Q: What chemical problem does this site on Flavicella ribonuclease Z pose?

A: Its helices mix greasy side chains with many glutamates, so a nanobody must cover hydrophobic surface while accommodating negative charge. All structures and binding effects here are computed, not measured.

Q: The target sequence is: MKYAKKETYTIVTPTETSFSAFFEALTKELETLKKDHLFIDFLNSFSVSIEELEGFSEISATHKEQGFSFVIVAEGIDIDALEDETLSIVPTLGEAEDTLEMDNIERDLLGL

The starting nanobody, numbered sequentially along its chain, is: EVQLVESGGGLVQAGGSLRLSCVASGIDIKRSPMAWYRQPPGNERDWVATIMSKLPLYADSVKGRFTVSRDNAKNTLYLQMNSLEPEDTATYYCWDLLRQIWGQGTLVTVSS

Computed backbone of the complex, before any changes:
Amino acid sequence: MKYAKKETYTIVTPTETSFSAFFEALTKELETLKKDHLFIDFLNSFSVSIEELEGFSEISATHKEQGFSFVIVAEGIDIDALEDETLSIVPTLGEAEDTLEMDNIERDLLGL
Amino acid sequence: EVQLVESGGGLVQAGGSLRLSCVASGIDIKRSPMAWYRQPPGNERDWVATIMSKLPLYADSVKGRFTVSRDNAKNTLYLQMNSLEPEDTATYYCWDLLRQIWGQGTLVTVSS
């Protein structure tokens, strides 16, 4: 996997050829990334299934609880098929940026 | 007081099978991705398998031979190892991803 550090968030992009290899690589870096707003960008990588994306549920919840956004960027995802309504999945990086802005507003309103 | 305890290791002939168990106490394993790692003698820890909510992920070297699973009622993680090879000889550790907690390890020795 590789990082693209931006001013207010970090884009994580798979360089691996499978979800399994990418998830393992991400797992090793979670402590390093725990204080970053994260966009997980699947746009130009392997296809991801609903079941694979739901594997992020507990990681996403923990990351958000610490005050940082966790946004999955992937096309062609049937959002209605997700059991976890709290996952942030959007089809473009632009929508991921909008999600971060809305998350920041929400955190400010809740005093977080 | 959170603890992971592996068991089921031992000496086995090449081509044989072995089932490892990891019993958790003080935590609920269903709330985190759980993993198996192994450390061959004189080497670093290598990833073996991870079970997310329901979806298992495997290192290429064990895919098709090993099966990771969990029994949430017993708070226990399992690794079924089939078609064992001498290079599978290692100390096997279970790991709680979100809590960053390791077990003590169980030794598996595969003889030719």

What about Pro33Ala/Met52Leu/Lys54Arg in the binder?

A: Pro33 grazes target Ile59, Met52 rests on target Phe19, Phe23 and Gly55, and Lys54 has no steady partner. The mutant is strongly disfavored by the calculation. No reliable pose emerges, leaving the cause open.

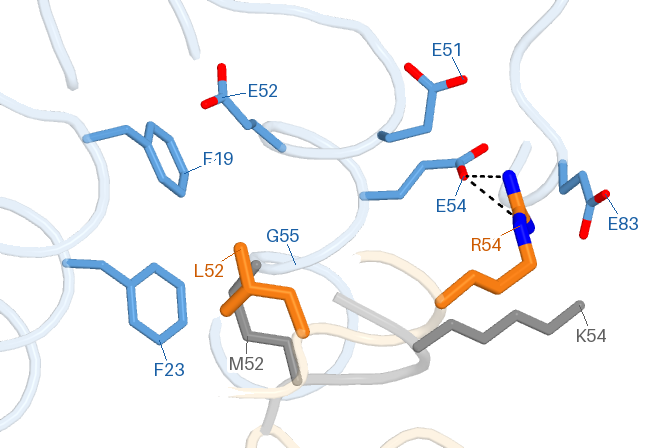
Met52Leu/Lys54Arg near target Phe19, Phe23 and Glu83, with old side chains gray, new ones orange and target residues blue. Only one of the repeated predictions is pictured each time, with dashes for its possible hydrogen bonds; only those that persist from model to model count as bonds in the text.

Q: And Arg31Tyr/Leu98Tyr?

A: Arg31 brushes target Glu58, while Leu98 lies against target Glu58 and Ile59. This pair is expected to hurt badly. Its placement is uncertain; a tyrosine may be too bulky at 98.

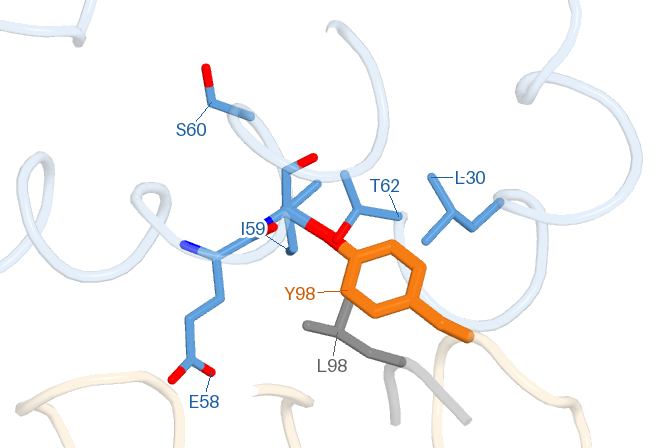
Leu98Tyr near target Glu58, Ile59 and Thr62.

Q: What does Ser32Ile/Arg99Asp do?

A: Neither original residue holds a steady target contact. The calculation strongly disfavors the mutant and finds no dependable pose. The contacts do not explain why.

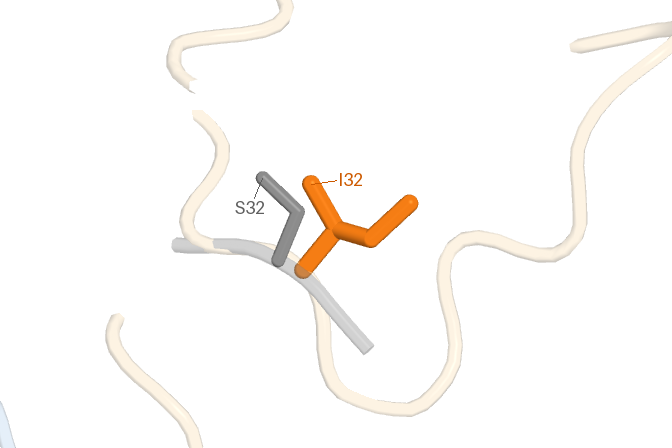
Ser32Ile, with no target residue close enough to draw.

Q: How about Ile29Phe/Ser32Ile?

A: Both CDR1 positions lack steady partners. The pair is expected to hurt, and docking is uncertain. Larger side chains might alter the loop's shape.

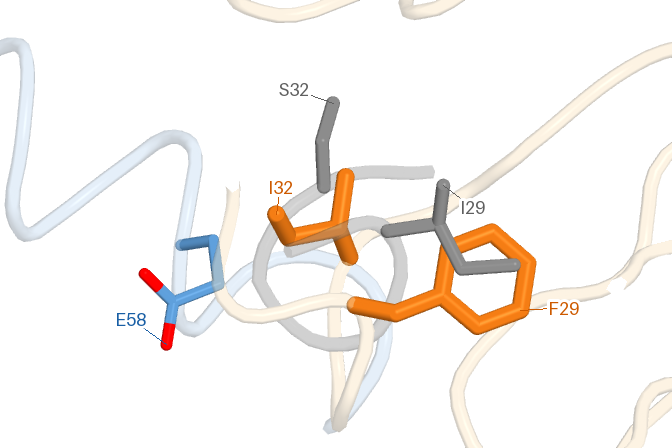
Ile29Phe/Ser32Ile near target Glu58.

Q: And Ser32Ile/Lys54Arg/Arg99Asp?

A: None of the three consistently touches the target. The combination is heavily disfavored, with no trustworthy pose. Ser32Ile is a recurring suspect, though never tested alone.

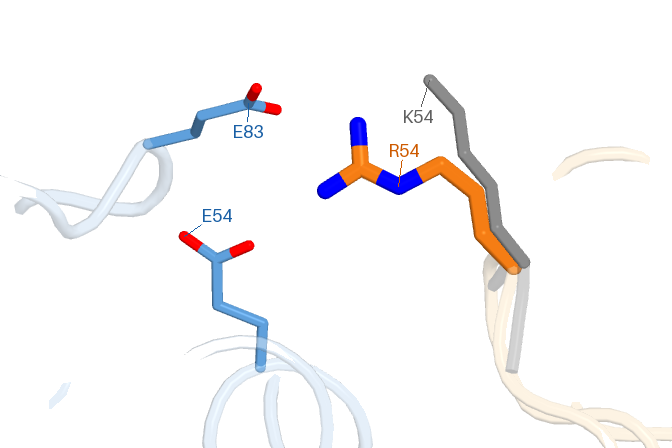
Lys54Arg, laid onto the earlier pose, near target Glu54 and Glu83.

Q: What happens with Arg31Asn/Leu55His?

A: Arg31 skims target Glu58, and Leu55 leans on target Glu51 and Glu52. A large loss is predicted, without a settled pose. Histidine may cover the glutamates' carbon stems less well than leucine.

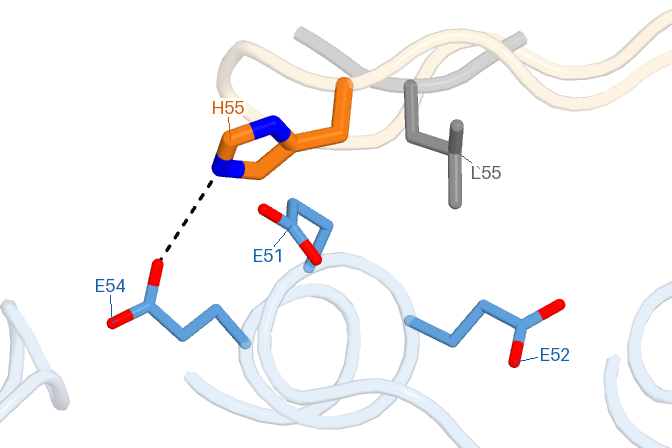
Leu55His near target Glu51, Glu52 and Glu54.

Q: And Leu57Ser/Leu97Lys?

A: Leu57 covers target Phe19, Ser20 and Phe23; Leu97 meets target Thr27, Leu30 and Ile59. These replacements are expected to hurt severely. No clear pose forms, plausibly because both put polar groups on largely greasy surface.

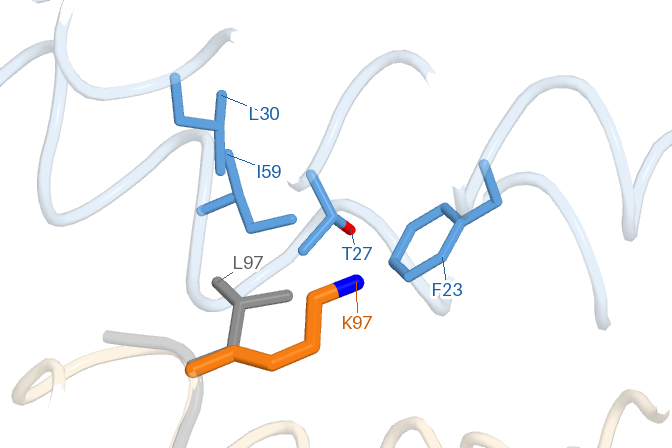
Leu97Lys, laid onto the earlier pose, near target Thr27, Leu30 and Ile59.

Q: What about Met52Leu/Leu98Ala?

A: Met52 contacts target Phe19, Phe23 and Gly55, and Leu98 target Glu58 and Ile59. The calculation strongly disfavors this mutant and cannot place it reliably. Alanine may leave Ile59 poorly covered.

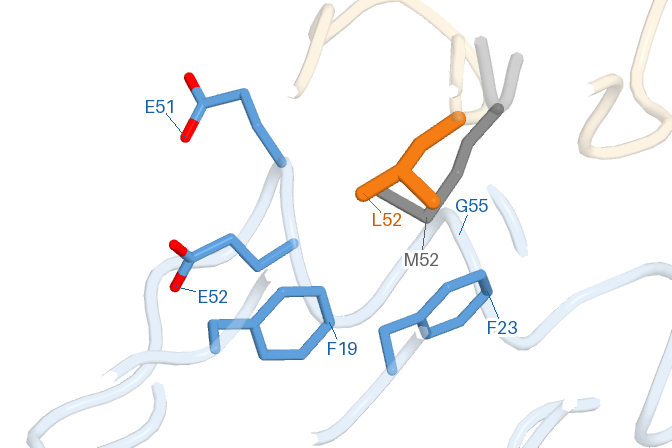
Met52Leu near target Phe19, Phe23 and Gly55.

Q: And Met52Ile/Gln100His?

A: Met52 has those same partners, while Gln100 just reaches target Glu31. The pair is disfavored, its pose unresolved. Isoleucine's branch near the backbone might fit poorly, but the histidine could equally be responsible.

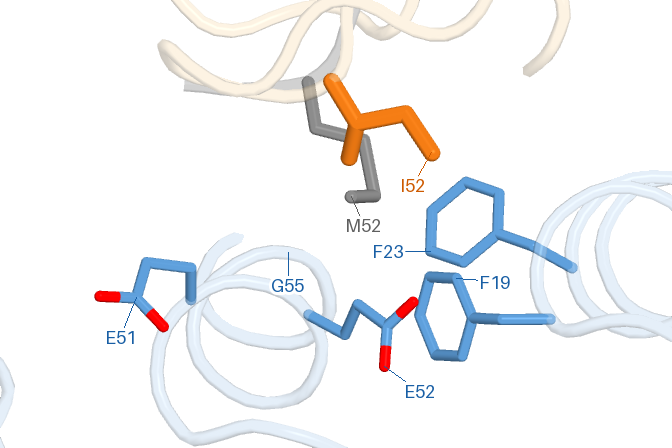
Met52Ile near target Phe19, Phe23 and Gly55.

Q: How does Met52Leu/Arg99Asp fare?

A: Met52 sits on the two target phenylalanines and Gly55; Arg99 has no regular partner. This mutant is expected to help and becomes the running best. Leu52 keeps Phe23 and Gly55 but loses Phe19, and Asp99 holds no steady contact, so the contacts leave the gain unexplained. Both replacements appeared in disfavored mutants, showing how much their companions matter.

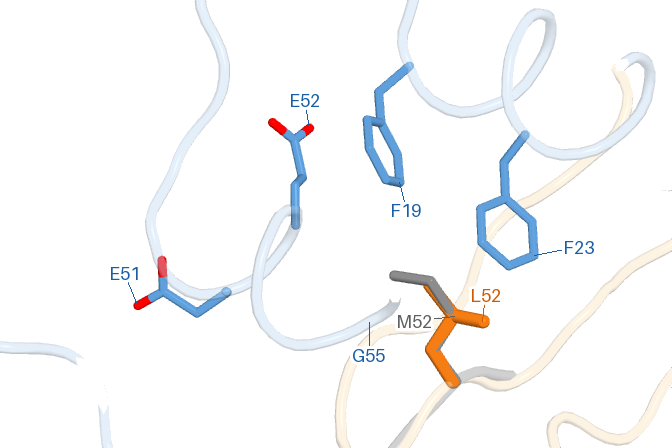
Met52Leu near target Phe19, Phe23 and Gly55.

Q: What about Ser32Ile/Lys54Arg on that design?

A: Ser32 now grazes target Glu58, and Lys54 target Glu83. The pair is expected to hurt greatly. No firm pose emerges, as with every mutant containing Ile32.

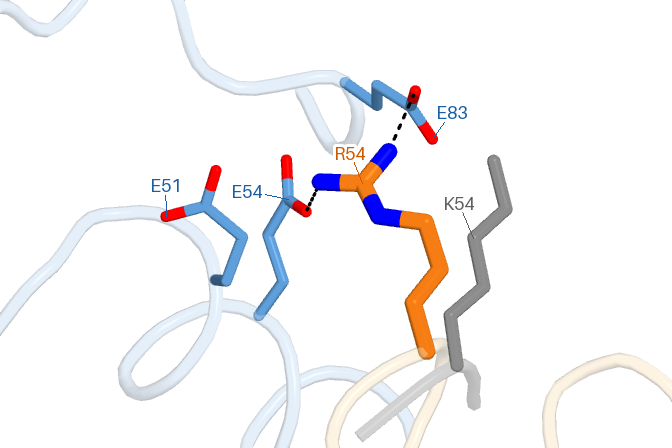
Lys54Arg near target Glu51, Glu54 and Glu83.

Q: And Leu52Met/Leu97Val?

A: Leu52 touches target Phe23 and Gly55, and Leu97 target Thr27, Leu30 and Ile59. The calculation favors this mutant, making it the running best. Met52 regains Phe19, while Val97 keeps only Thr27. Binder Pro33 gains target Phe23, and binder Tyr37 gains target Lys28. The smaller valine may let the nanobody settle differently, though its effect is not isolated.

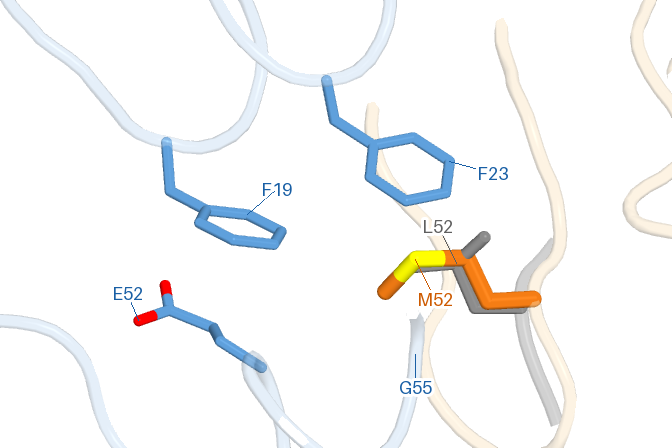
Leu52Met near target Phe19, Phe23 and Gly55.

Q: What about Ser53Thr/Val97Tyr/Leu98Arg?

A: Ser53 hydrogen-bonds to target Glu58, Val97 touches target Thr27, and Leu98 spans target Glu58, Ile59 and Thr62. The mutant is strongly disfavored and has no convincing pose. Bulk and charge may disrupt CDR3 packing, or threonine may disturb the hydrogen bond.

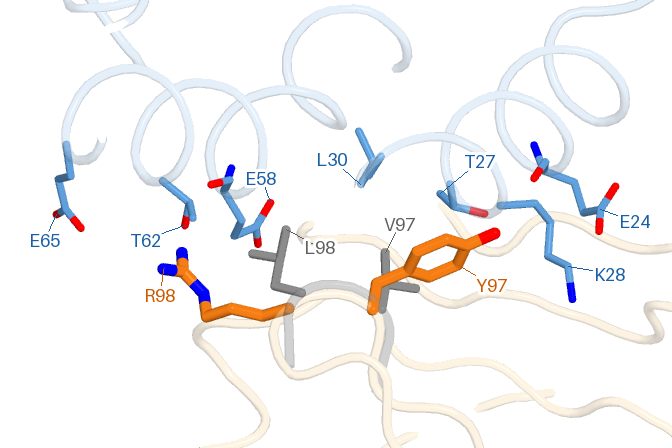
Val97Tyr/Leu98Arg, laid onto the earlier pose, near target Thr27, Glu58 and Thr62.

Q: And Met52Leu/Lys54Arg/Pro56Ile?

A: Met52 contacts target Phe19, Phe23 and Gly55, Lys54 forms a salt bridge with target Glu83, and Pro56 has no steady partner. The trio is expected to help and is carried forward. Arg54 bridges target Glu51, Glu54 and Glu83, Leu52 drops Phe19, and Ile56 makes no lasting contact. Binder Pro33 shifts from Phe23 to target Glu58, and binder Gln100 hydrogen-bonds to the backbone of target Thr27.

Arginine's broad charged group can engage several carboxylates. Since earlier Arg54 mutants were disfavored, it may need this context, perhaps a loop freed of proline.

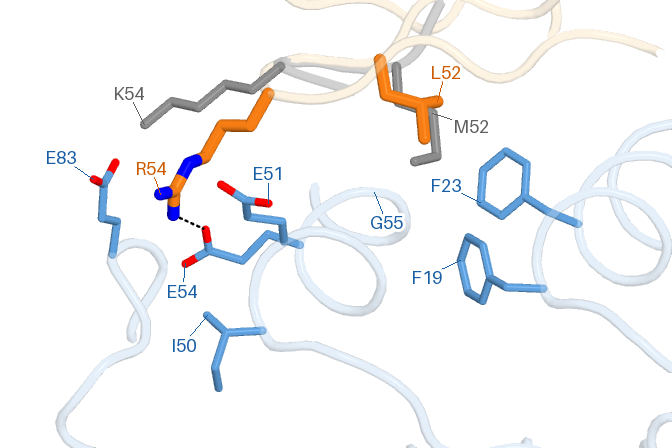
Met52Leu/Lys54Arg near target Phe23, Glu51, Glu54 and Glu83.

Q: What does Arg31Lys/Leu52Met do?

A: Arg31 now forms a salt bridge with target Glu58, and Leu52 rests on target Phe23 and Gly55. Favored by the calculation, this mutant becomes the running best. Lys31 only brushes Glu58, and Met52 keeps leucine's partners. Binder Ser53 gains side-chain and backbone hydrogen bonds to Glu58, and binder Pro33 reaches target Ile59, although Arg54 loses its bridge to Glu51. Possibly lysine leaves Glu58 freer to pair with Ser53.

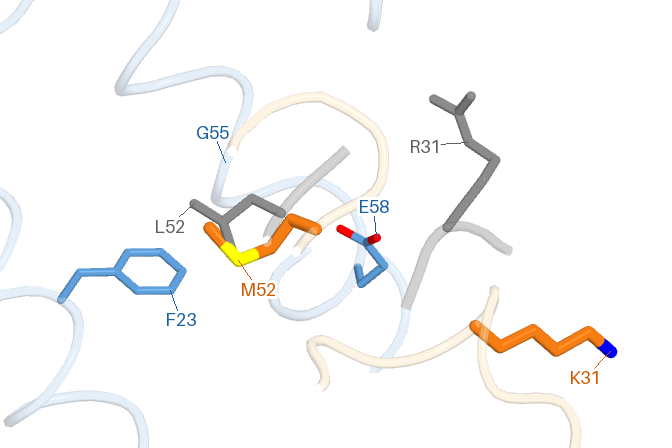
Arg31Lys/Leu52Met near target Phe23, Gly55 and Glu58.

Q: And Leu57Glu/Leu98Ile?

A: Leu57 covers target Phe19, Ser20 and Phe23, and Leu98 target Glu58, Ile59 and Thr62. The pair is expected to hurt substantially. Ile98 retains all three partners, but Glu57 loses both phenylalanines and approaches the like charge of target Glu52. Despite some new contacts elsewhere, binder Pro33 loses its packing and Ser53 its backbone bond to Glu58. Glu57 is the likelier cause, through repulsion and lost hydrophobic cover.

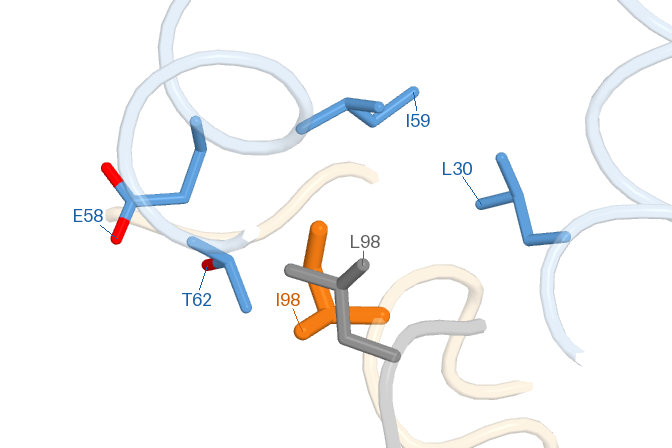
Leu98Ile near target Glu58, Ile59 and Thr62.

Q: Which design is best overall?

A: The one carrying Arg31Lys/Lys54Arg/Pro56Ile/Leu97Val/Arg99Asp, with Met52 restored. The calculation strongly favors it over the start and models its interface confidently.

Its sequence is: EVQLVESGGGLVQAGGSLRLSCVASGIDIKKSPMAWYRQPPGNERDWVATIMSRLILYADSVKGRFTVSRDNAKNTLYLQMNSLEPEDTATYYCWDVLDQIWGQGTLVTVSS

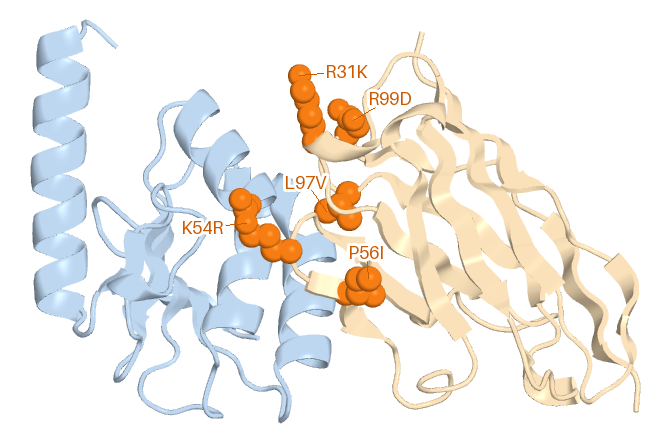
The final complex, with the target pale blue, the binder pale orange and side chains differing from the start as orange spheres.

Q: What does this target want from a binder?

A: The predictions favor hydrophobic cover over the helices: methionine or leucine at binder position 52 against target Phe23 and Gly55, Leu55 and Leu57 around target Phe19, Trp95 and Val97 on target Thr27, and Pro33 and Leu98 on target Glu58 and Ile59. Binder Tyr37 and Trp47 meet target Glu24. They also favor polar partners for the acids: binder Ser53 for target Glu58, and Arg54, in a loop with Ile56, for target Glu54 and Glu83.

They disfavor mutants with serine or glutamate at binder 57, lysine or tyrosine at 97, alanine, tyrosine or arginine at 98, or isoleucine at 32. Each came with other replacements, so these cautions remain inferences.